Scientist: The surface this binder covers is mostly loops, with exposed tyrosines among aspartates and a few aliphatic side chains. It belongs to a low-complexity protein from Leptolyngbya sp. Heron Island J.

The target sequence is: MTKENSTKGNAAMNIKRLGSLSVMIIVTWLGVQNTAFSQLRILSPRDRLLRYNECPRCDLIRTDLSYLDLRGADLRGADLRQADLSYSDLSYSDLRGADLRGAITEGTIFNFIRR

The starting design, an 86-residue minibinder, is: DNKERLLKIFKKMIEDAKKFLEEVKEKAKEKGFEEELAETVEEIKKAIERLDGLDPEAAASSKNGTELRRVAQKLKDIIAALDAAQ

Predicted structure:
């Protein structure tokens, strides 16, 4: 649920998730929704990047950013040390000042990036 | 040259998506969710087959690359959910 939905008092009532029901609900929810992380009021750096395509000066150390469409992302000054960028598309992104030391870049597309 | 590299990446992502799908099927069976995930698995399988059947120019396109990334990420999310299940 979005955090706006959670303020209606219904967010907590998912009634105690049972194990097998939790998996089924999560899978169905991911298939219906394009945004998944509704219980946090403060977006993680990864969630901010996925939602807004921007995370300047973010701490993305060791973050799983694999298999993502990050075209045109604003990552200026981001700390991407040891992040997993494998098979992500960073074409046209702005990486000026970003720290990519130790990042996994197998299959990463860096066409037309700013550095 | 750039299209050849994009095609190589696309083909590797197809291989990875197929491996992720098999992992989903295996874990769904082990965790007892095979029936609940059957329709989702079949839909994803068809999407991978369609993407795998694209001609090289379509496979190198950003549109189809984005779609395949979404498929791969969806599979990774399902695997994580299955791993968390009791």
């Amino acid at each position: 649920m979005t955090k706006e939905n959670s303020t209606k008092g219904n967010a907590a009532m998912n009634i105690k998730r049972l194990g097998s029901l939790s998996v089924m609900i999560i899978v169905t929810w991911l298939g219906v929704q394009n945004t998944a992380f509704s219980q946090l009021r403060i977006l993680s750096p990864r969630d901010r990047l996925l939602r807004y395509n921007e995370c300047p000066r973010c701490d993305l150390i060791r973050t799983d950013l694999s298999y993502l469409d990050l075209r045109g992302a604003d990552l200026r000054g981001a700390d991407l040390r040891q992040a997993d960028l494998s098979y992500s598309d960073l074409s046209y992104s702005d990486l000026r000042g970003a720290d990519l030391r130790g990042a996994i870049t197998e299959g990463t597309i860096f066409n037309f990036i700013r550095r | 040259d750039n299209k050849e590299r994009l095609l190589k990446i696309f083909k590797k992502m197809i291989e990875d998506a197929k491996k992720f799908l098999e992992e989903v099927k295996e874990k769904a069976k082990e965790k007892g969710f095979e029936e609940e995930l059957a329709e989702t698995v079949e839909e994803i399988k068809k999407a991978i087959e369609r993407l795998d059947g694209l001609d090289p120019e379509a496979a190198a396109s950003s549109k189809n690359g984005t779609e395949l990334r979404r498929v791969a990420q969806k599979l990774k999310d399902i695997i994580a959910a299955l791993d968390a299940a009791q």

How do the two meet?

Colleague: All the structures and binding outcomes here come from computation, and none is an experimental measurement. The binder lays helix 1 across the target's Tyr67, Tyr87, Gly107 and Ile109, while helix 4 runs along the target's stretch from Asp64 to Arg71.

Scientist: The first trial changes the binder's helix 4 with Q73Y. What happens?

Colleague: It is predicted to bind worse. Gln73 rests against the target's Leu68. Tyrosine keeps that contact, reaches the target's Leu50 and hydrogen-bonds to its Arg46, but the binder moves. Fitting the larger ring may cost more than the added contacts return, and the starting design stays.

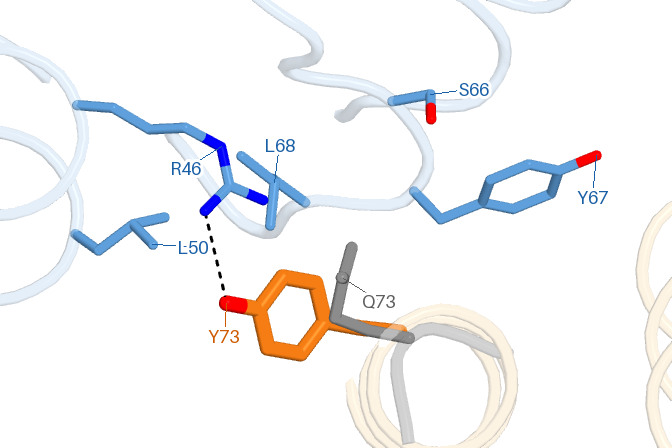
Q73Y near the target's Arg46, Leu50 and Leu68, with the old side chain gray, the new one orange and target residues blue. The close-ups each come from a single predicted structure, whose polar contacts are dashed; the text counts only contacts that most of the models share.

Scientist: What about S62L, earlier in the same helix?

Colleague: That is predicted to impair binding severely. Ser62 hydrogen-bonds to the target's Arg71, and with leucine there the model cannot place the binder reliably. A bulky side chain with no hydroxyl probably suits that charged neighbor poorly.

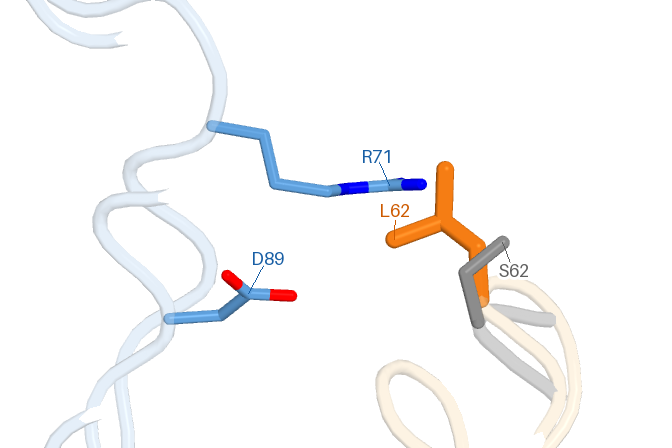
S62L laid onto the earlier design's pose, beside the target's Arg71 and Asp89.

Scientist: And D1Q/Q73P, at the binder's N-terminus and in helix 4?

Colleague: The pair is predicted to improve binding and becomes the best design so far. Position 1 has no lasting contact with the target in either form. Pro73 touches the target's Tyr67 as well as Leu68, and as the binder resettles, its Arg69 meets the target's Asp89 while its Thr66 leaves Asp69. Proline usually strains a helix, so the gain is surprising, and neither change can be credited alone.

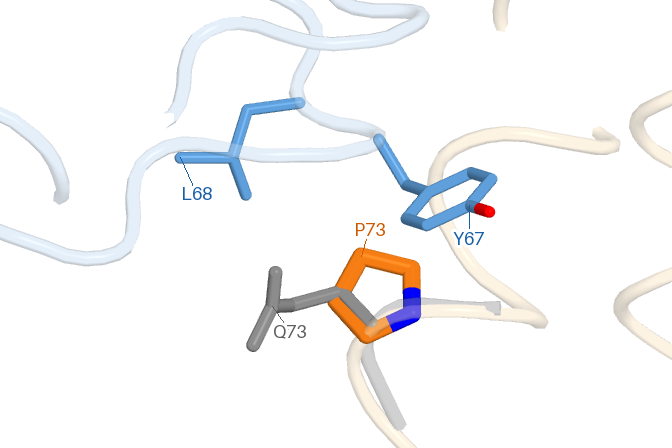
Q73P with the target's Tyr67 and Leu68, the old binder laid onto the new pose.

Scientist: From that design, what does P73R do?

Colleague: It is predicted to bind more tightly, and arginine is carried forward. Arg73 keeps proline's contacts with the target's Tyr67 and Leu68, and adds a salt bridge to its Asp64 and hydrogen bonds to the side chain and backbone of its Ser66. These plausibly outweigh the nearby positive charge of the target's Arg46 and the loss, as the binder moves, of Thr66's hydrogen bond to the target's Arg71.

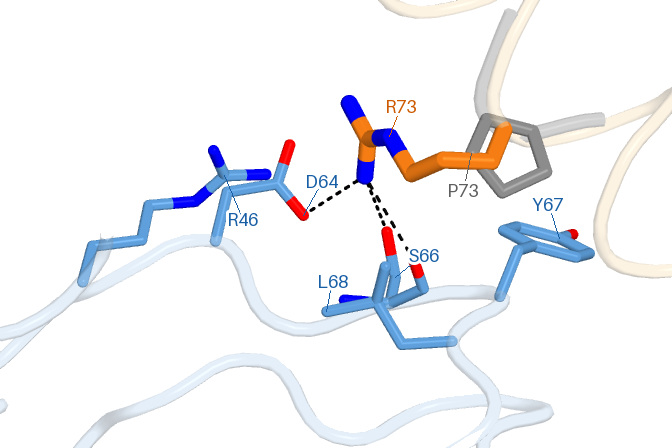
P73R among the target's Arg46, Asp64 and Ser66, the old binder laid onto the new pose.

Scientist: How does R69Q fare, one turn back along helix 4?

Colleague: By the model, it is less likely to bind, so Arg69 stays. Glutamine still touches the target's Tyr67 and bonds to the backbone of its Tyr87, even adding a bond to the backbone of its Leu68. However, the contact with the target's Asp89 goes, and a shorter, neutral side chain may suit that acidic spot less well.

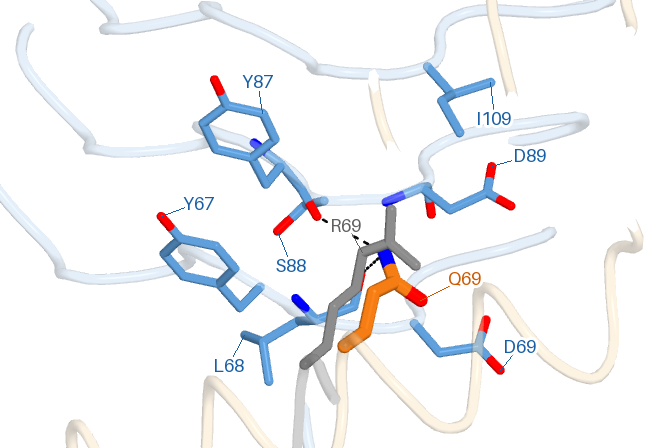
R69Q with the target's Tyr67, Leu68, Tyr87 and Asp89.

Scientist: What about T66N/A72I, both in helix 4?

Colleague: Together they are predicted to be helpful, and both are kept. Like threonine, Asn66 lies against the target's Asp69, but it also hydrogen-bonds to the target's Asp89. Ile72 offers the target's Tyr67 a larger nonpolar surface than alanine does. Either could explain the gain, which comes even though the binder's Lys76 loses its salt bridge to the target's Asp64 and its hydrogen bond to Ser66.

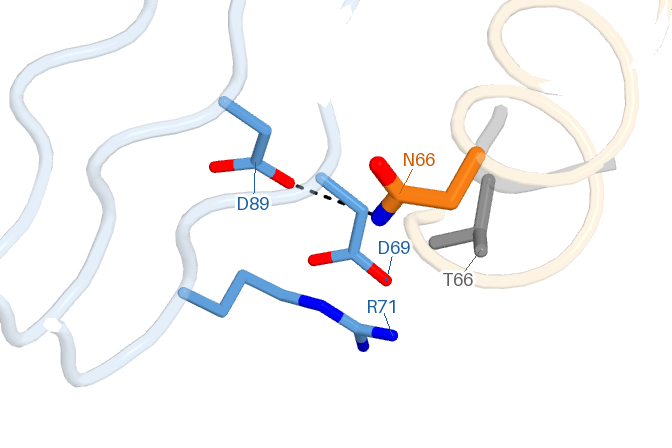
T66N beside the target's Asp69, Arg71 and Asp89.

Scientist: Over in helix 1, what does D16H give?

Colleague: A design predicted to bind better, which becomes the best design so far. Asp16 touches and hydrogen-bonds to the target's Tyr67. Histidine preserves the hydrogen bond and leans on the target's Tyr87 instead. A polar ring seems well suited to engaging both tyrosines, and removing a negative charge near an aspartate-rich surface may also help.

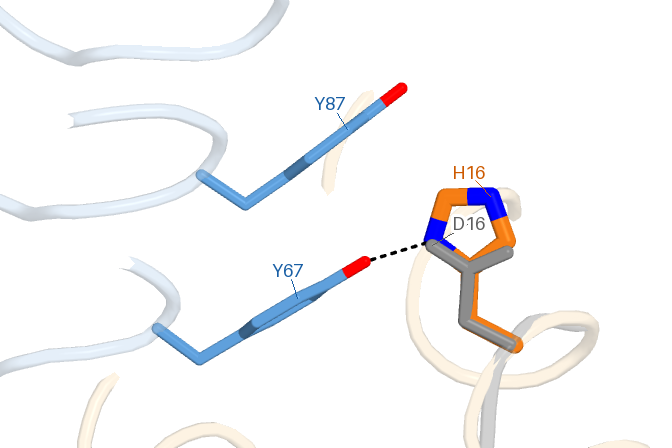
D16H with the target's Tyr67 and Tyr87.

Scientist: And K12Q/R69H, with a change in each contacting helix?

Colleague: The design is predicted to bind much more weakly. Gln12 stays against the target's Tyr87 and adds a hydrogen bond to it, while His69 keeps most of arginine's partners, trading the target's Ser88 for Leu68. But the binder repositions and picks up contacts with the target's Val23 and Leu30, while its Ser62 and Asn66 lose their hydrogen bonds. That disruption may be the cost, though it cannot be assigned to either change.

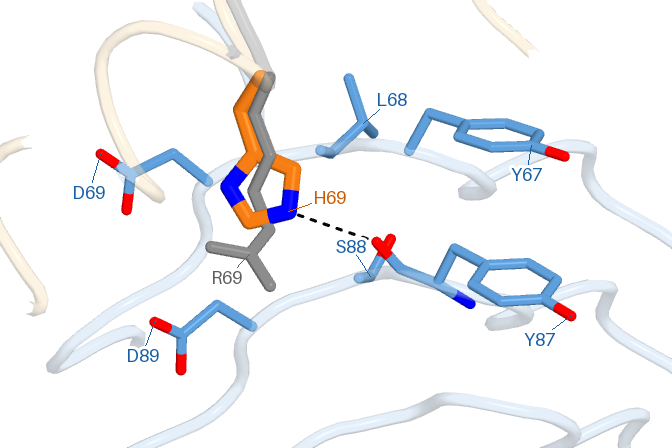
R69H near the target's Tyr67, Tyr87 and Asp89, the old binder laid onto the new pose.

Scientist: What happens with K76S, farther along helix 4?

Colleague: It is predicted to be very harmful. Lys76 lies against the target's Tyr67, whereas serine finds no consistent partner, and the binder's Asn66 also sits less snugly against the target's Asp89. Lys76 already lacks its salt bridge in the best design so far, so its value may lie in covering the ring with its long side chain, or in its overall charge.

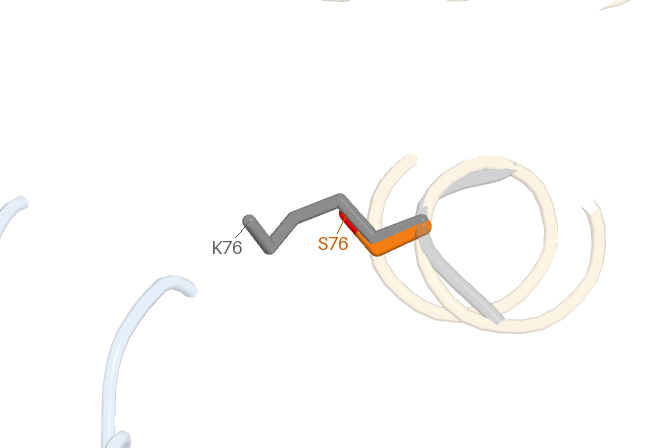
K76S, the old binder laid onto the new pose, with no target residue near enough to draw.

Scientist: How about N2L, at the start of helix 1?

Colleague: That is predicted to be harmless, with no real gain, so Asn2 stays. Its hydrogen bond to the target's Asn111 gives way to a simple contact between leucine and the same residue. This edge of the interface seems to accept either.

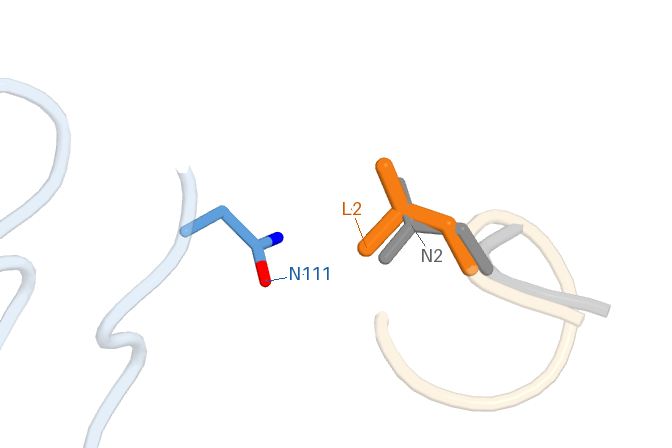
N2L beside the target's Asn111, the old binder laid onto the new pose.

Scientist: What does M13Q/R69K do, across helices 1 and 4?

Colleague: It makes the design far less likely to bind, by the model. Met13 spans the target's Tyr67 and Tyr87, but glutamine touches only Tyr87. Lys69 retains arginine's charge and neighbors but lacks its hydrogen bond to the target's Tyr87 backbone. The binder's Arg5 also lets go of the target's Thr108 backbone. Poorer tyrosine coverage and the lost backbone bonds could both contribute.

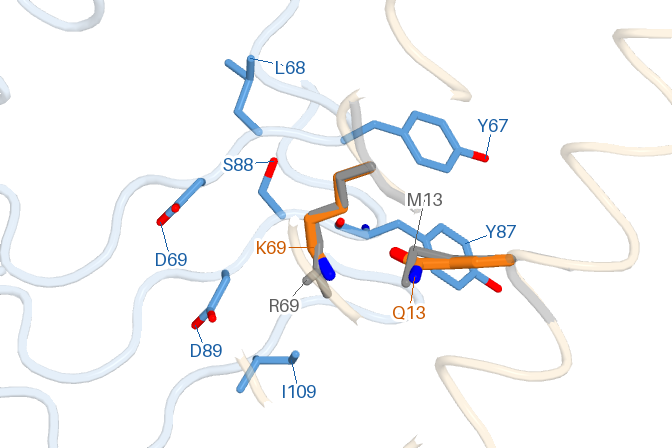
M13Q/R69K around the target's Tyr67, Tyr87 and Asp89, the old binder laid onto the new pose.

Scientist: And R5E/I72P, in the same two helices?

Colleague: This pair is predicted to impair binding. Glu5 loses arginine's bond to the target's Thr108 backbone, while Pro72 still meets the target's Tyr67 but may distort helix 4. The binder's Lys76 regains its bonds to the target's Asp64 and Ser66, yet its Ser62 parts from the target's Arg71. The effects of the two changes cannot be separated here.

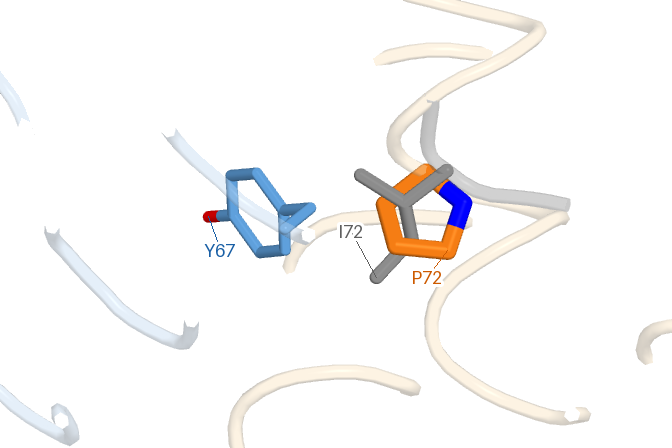
I72P against the target's Tyr67, the old binder laid onto the new pose.

Scientist: What about R69L by itself?

Colleague: It is predicted to bind far worse. Leucine touches the target's Tyr67 and Asp69, but gives up the target's Ser88, Asp89 and the bond to its Tyr87 backbone. The binder's Arg5 and Asn66 lose hydrogen bonds too. A nonpolar side chain among aspartates appears to be a poorer substitute than glutamine, which at least keeps the backbone bond.

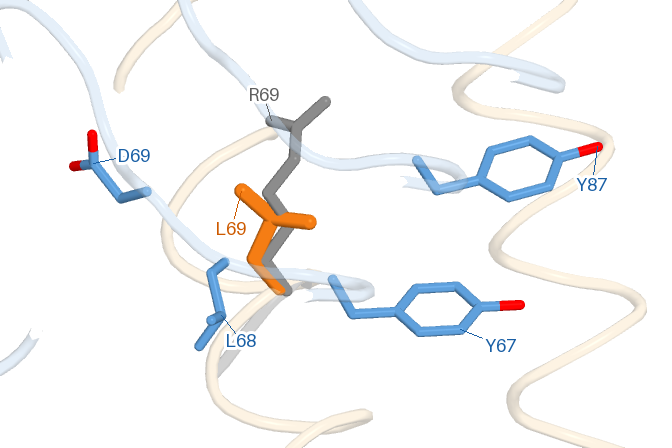
R69L near the target's Tyr67, Asp69 and Tyr87, the old binder laid onto the new pose.

Scientist: R73Q puts the starting residue back. How does that compare?

Colleague: It is predicted to bind about equally well, and Arg73 is retained. Glutamine keeps the target's Leu68 and Ser66 backbone as partners. It loses the Ser66 side-chain bond and the salt bridge to the target's Asp64, but the binder's Lys76 takes over that bridge, and the repulsion from the target's Arg46 disappears. Such compensation may explain why arginine, an earlier gain over proline, is dispensable in this setting.

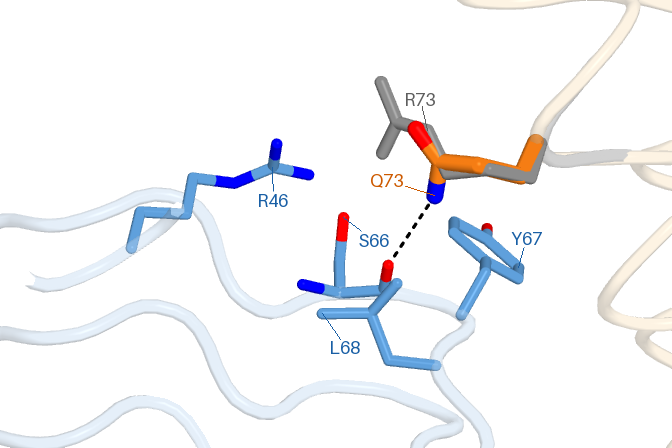
R73Q with the target's Arg46, Ser66 and Leu68, the old binder laid onto the new pose.

Scientist: What comes of H16Y/I72Q, in helices 1 and 4?

Colleague: The combination is predicted to be very harmful. His16 engages the target's Tyr67 and Tyr87, and Ile72 also rests on that Tyr67. The variant has no dependable modelled arrangement, so its contacts are unknown. Tyrosine might crowd the rings, or glutamine might weaken the nonpolar contact.

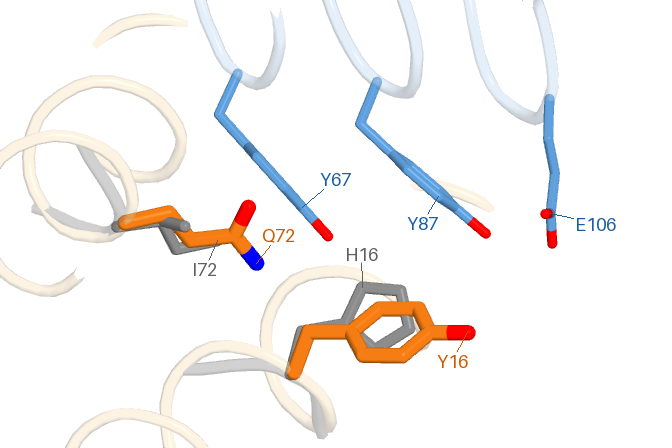
H16Y/I72Q laid onto the earlier design's pose, near the target's Tyr67, Tyr87 and Glu106.

Scientist: And N2D/I72D?

Colleague: By the model, that design is much less likely to bind, and its placement is uncertain too. Asn2 bonds to the target's Asn111 and Ile72 covers its Tyr67. Replacing both adds negative charge facing an acidic surface and removes a nonpolar partner for the ring. Position 72 is a reasonable suspect, but tolerance of leucine at position 2 does not clear aspartate there.

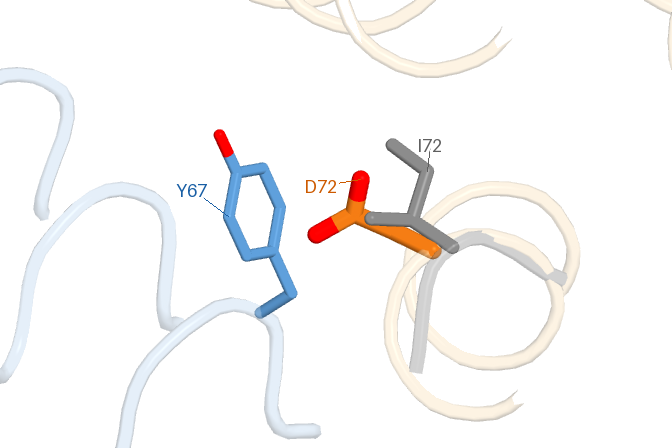
I72D laid onto the earlier design's pose, beside the target's Tyr67.

Scientist: What does N66H do in helix 4?

Colleague: It is predicted to bind more weakly. Histidine keeps asparagine's contacts with the target's Asp69 and Asp89, including the hydrogen bond, and also reaches the target's Arg71. Meanwhile the binder's Arg69 loses touch with the target's Ser88 and Asp89, which suggests that the ring fits at its neighbor's expense.

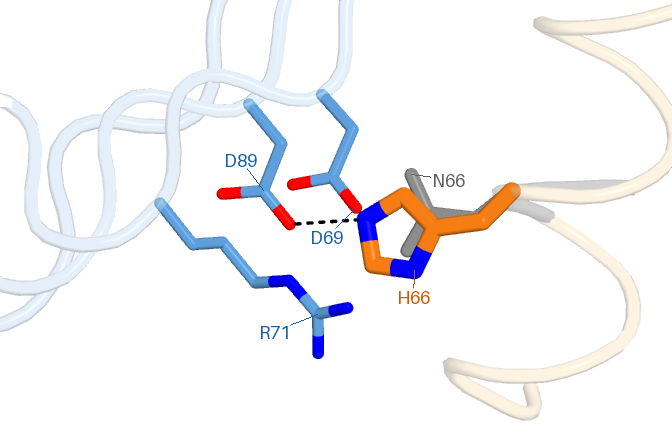
N66H among the target's Asp69, Arg71 and Asp89, the old binder laid onto the new pose.

Scientist: How about R69K/K76F, in that same helix?

Colleague: The pair is predicted to impair binding greatly, leaving no trustworthy picture of the complex. Lys69 may again miss arginine's bond to the target's Tyr87 backbone, and a rigid, uncharged phenylalanine may not fit where Lys76 meets the target's Tyr67. Lysine at 69 is never tried alone, so its share remains unclear.

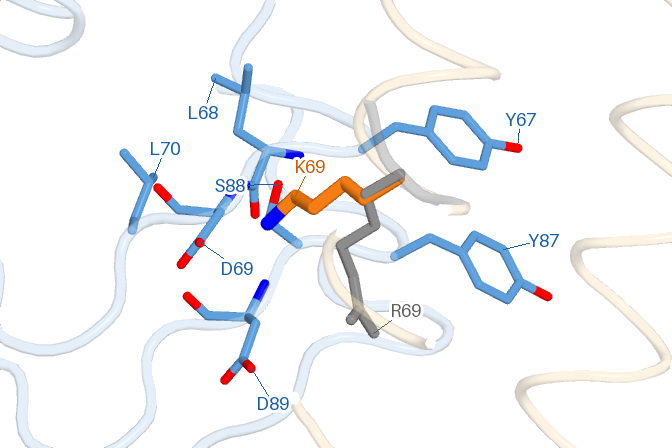
R69K laid onto the earlier design's pose, near the target's Tyr67, Tyr87 and Asp89.

Scientist: Which design is best overall?

Colleague: The one carrying D1Q/D16H/T66N/A72I/Q73R. It is predicted to bind far better than the start, with a confidently modelled interface.

Its sequence is: QNKERLLKIFKKMIEHAKKFLEEVKEKAKEKGFEEELAETVEEIKKAIERLDGLDPEAAASSKNGNELRRVIRKLKDIIAALDAAQ

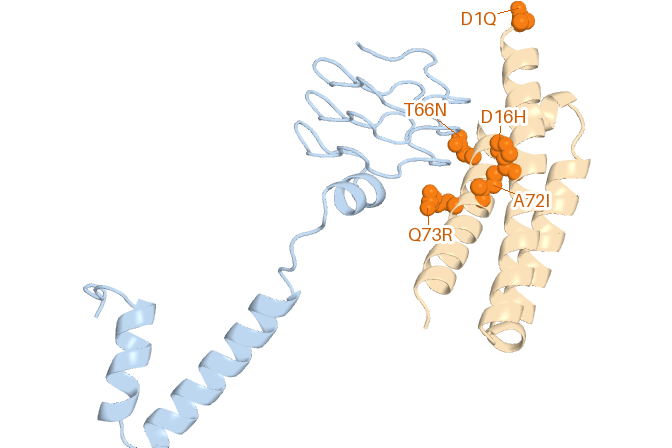
The whole final complex, with the target pale blue, the binder pale orange and side chains that differ from the start as orange spheres.

Scientist: So what does this target want from a binder?

Colleague: The predictions favor surrounding the target's Tyr67 and Tyr87 while bonding to the polar loops beside them. The binder's Ile9, Met13, Phe20 and Ile72 supply nonpolar surface, its Lys12 and Lys76 lay long side chains against the tyrosines, and its His16 adds a ring that can hydrogen-bond.

In helix 4, they favor arginine at 69, reaching both the target's Tyr87 backbone and its Asp89, as every design that replaces it fares worse. Compact hydrogen-bonding residues suit binder positions 62 and 66, facing the target's Arg71 and Asp89. There is more freedom at binder position 73, which takes arginine or glutamine, and at position 2, which takes asparagine or leucine.

They disfavor leucine at binder positions 62 or 69, histidine at 66, tyrosine at 73 and a short serine at 76. Glutamine, aspartate and proline at 72 also look risky, although each appears only alongside another change. Added contacts alone are a poor guide, since several variants gain some and are still predicted to bind worse.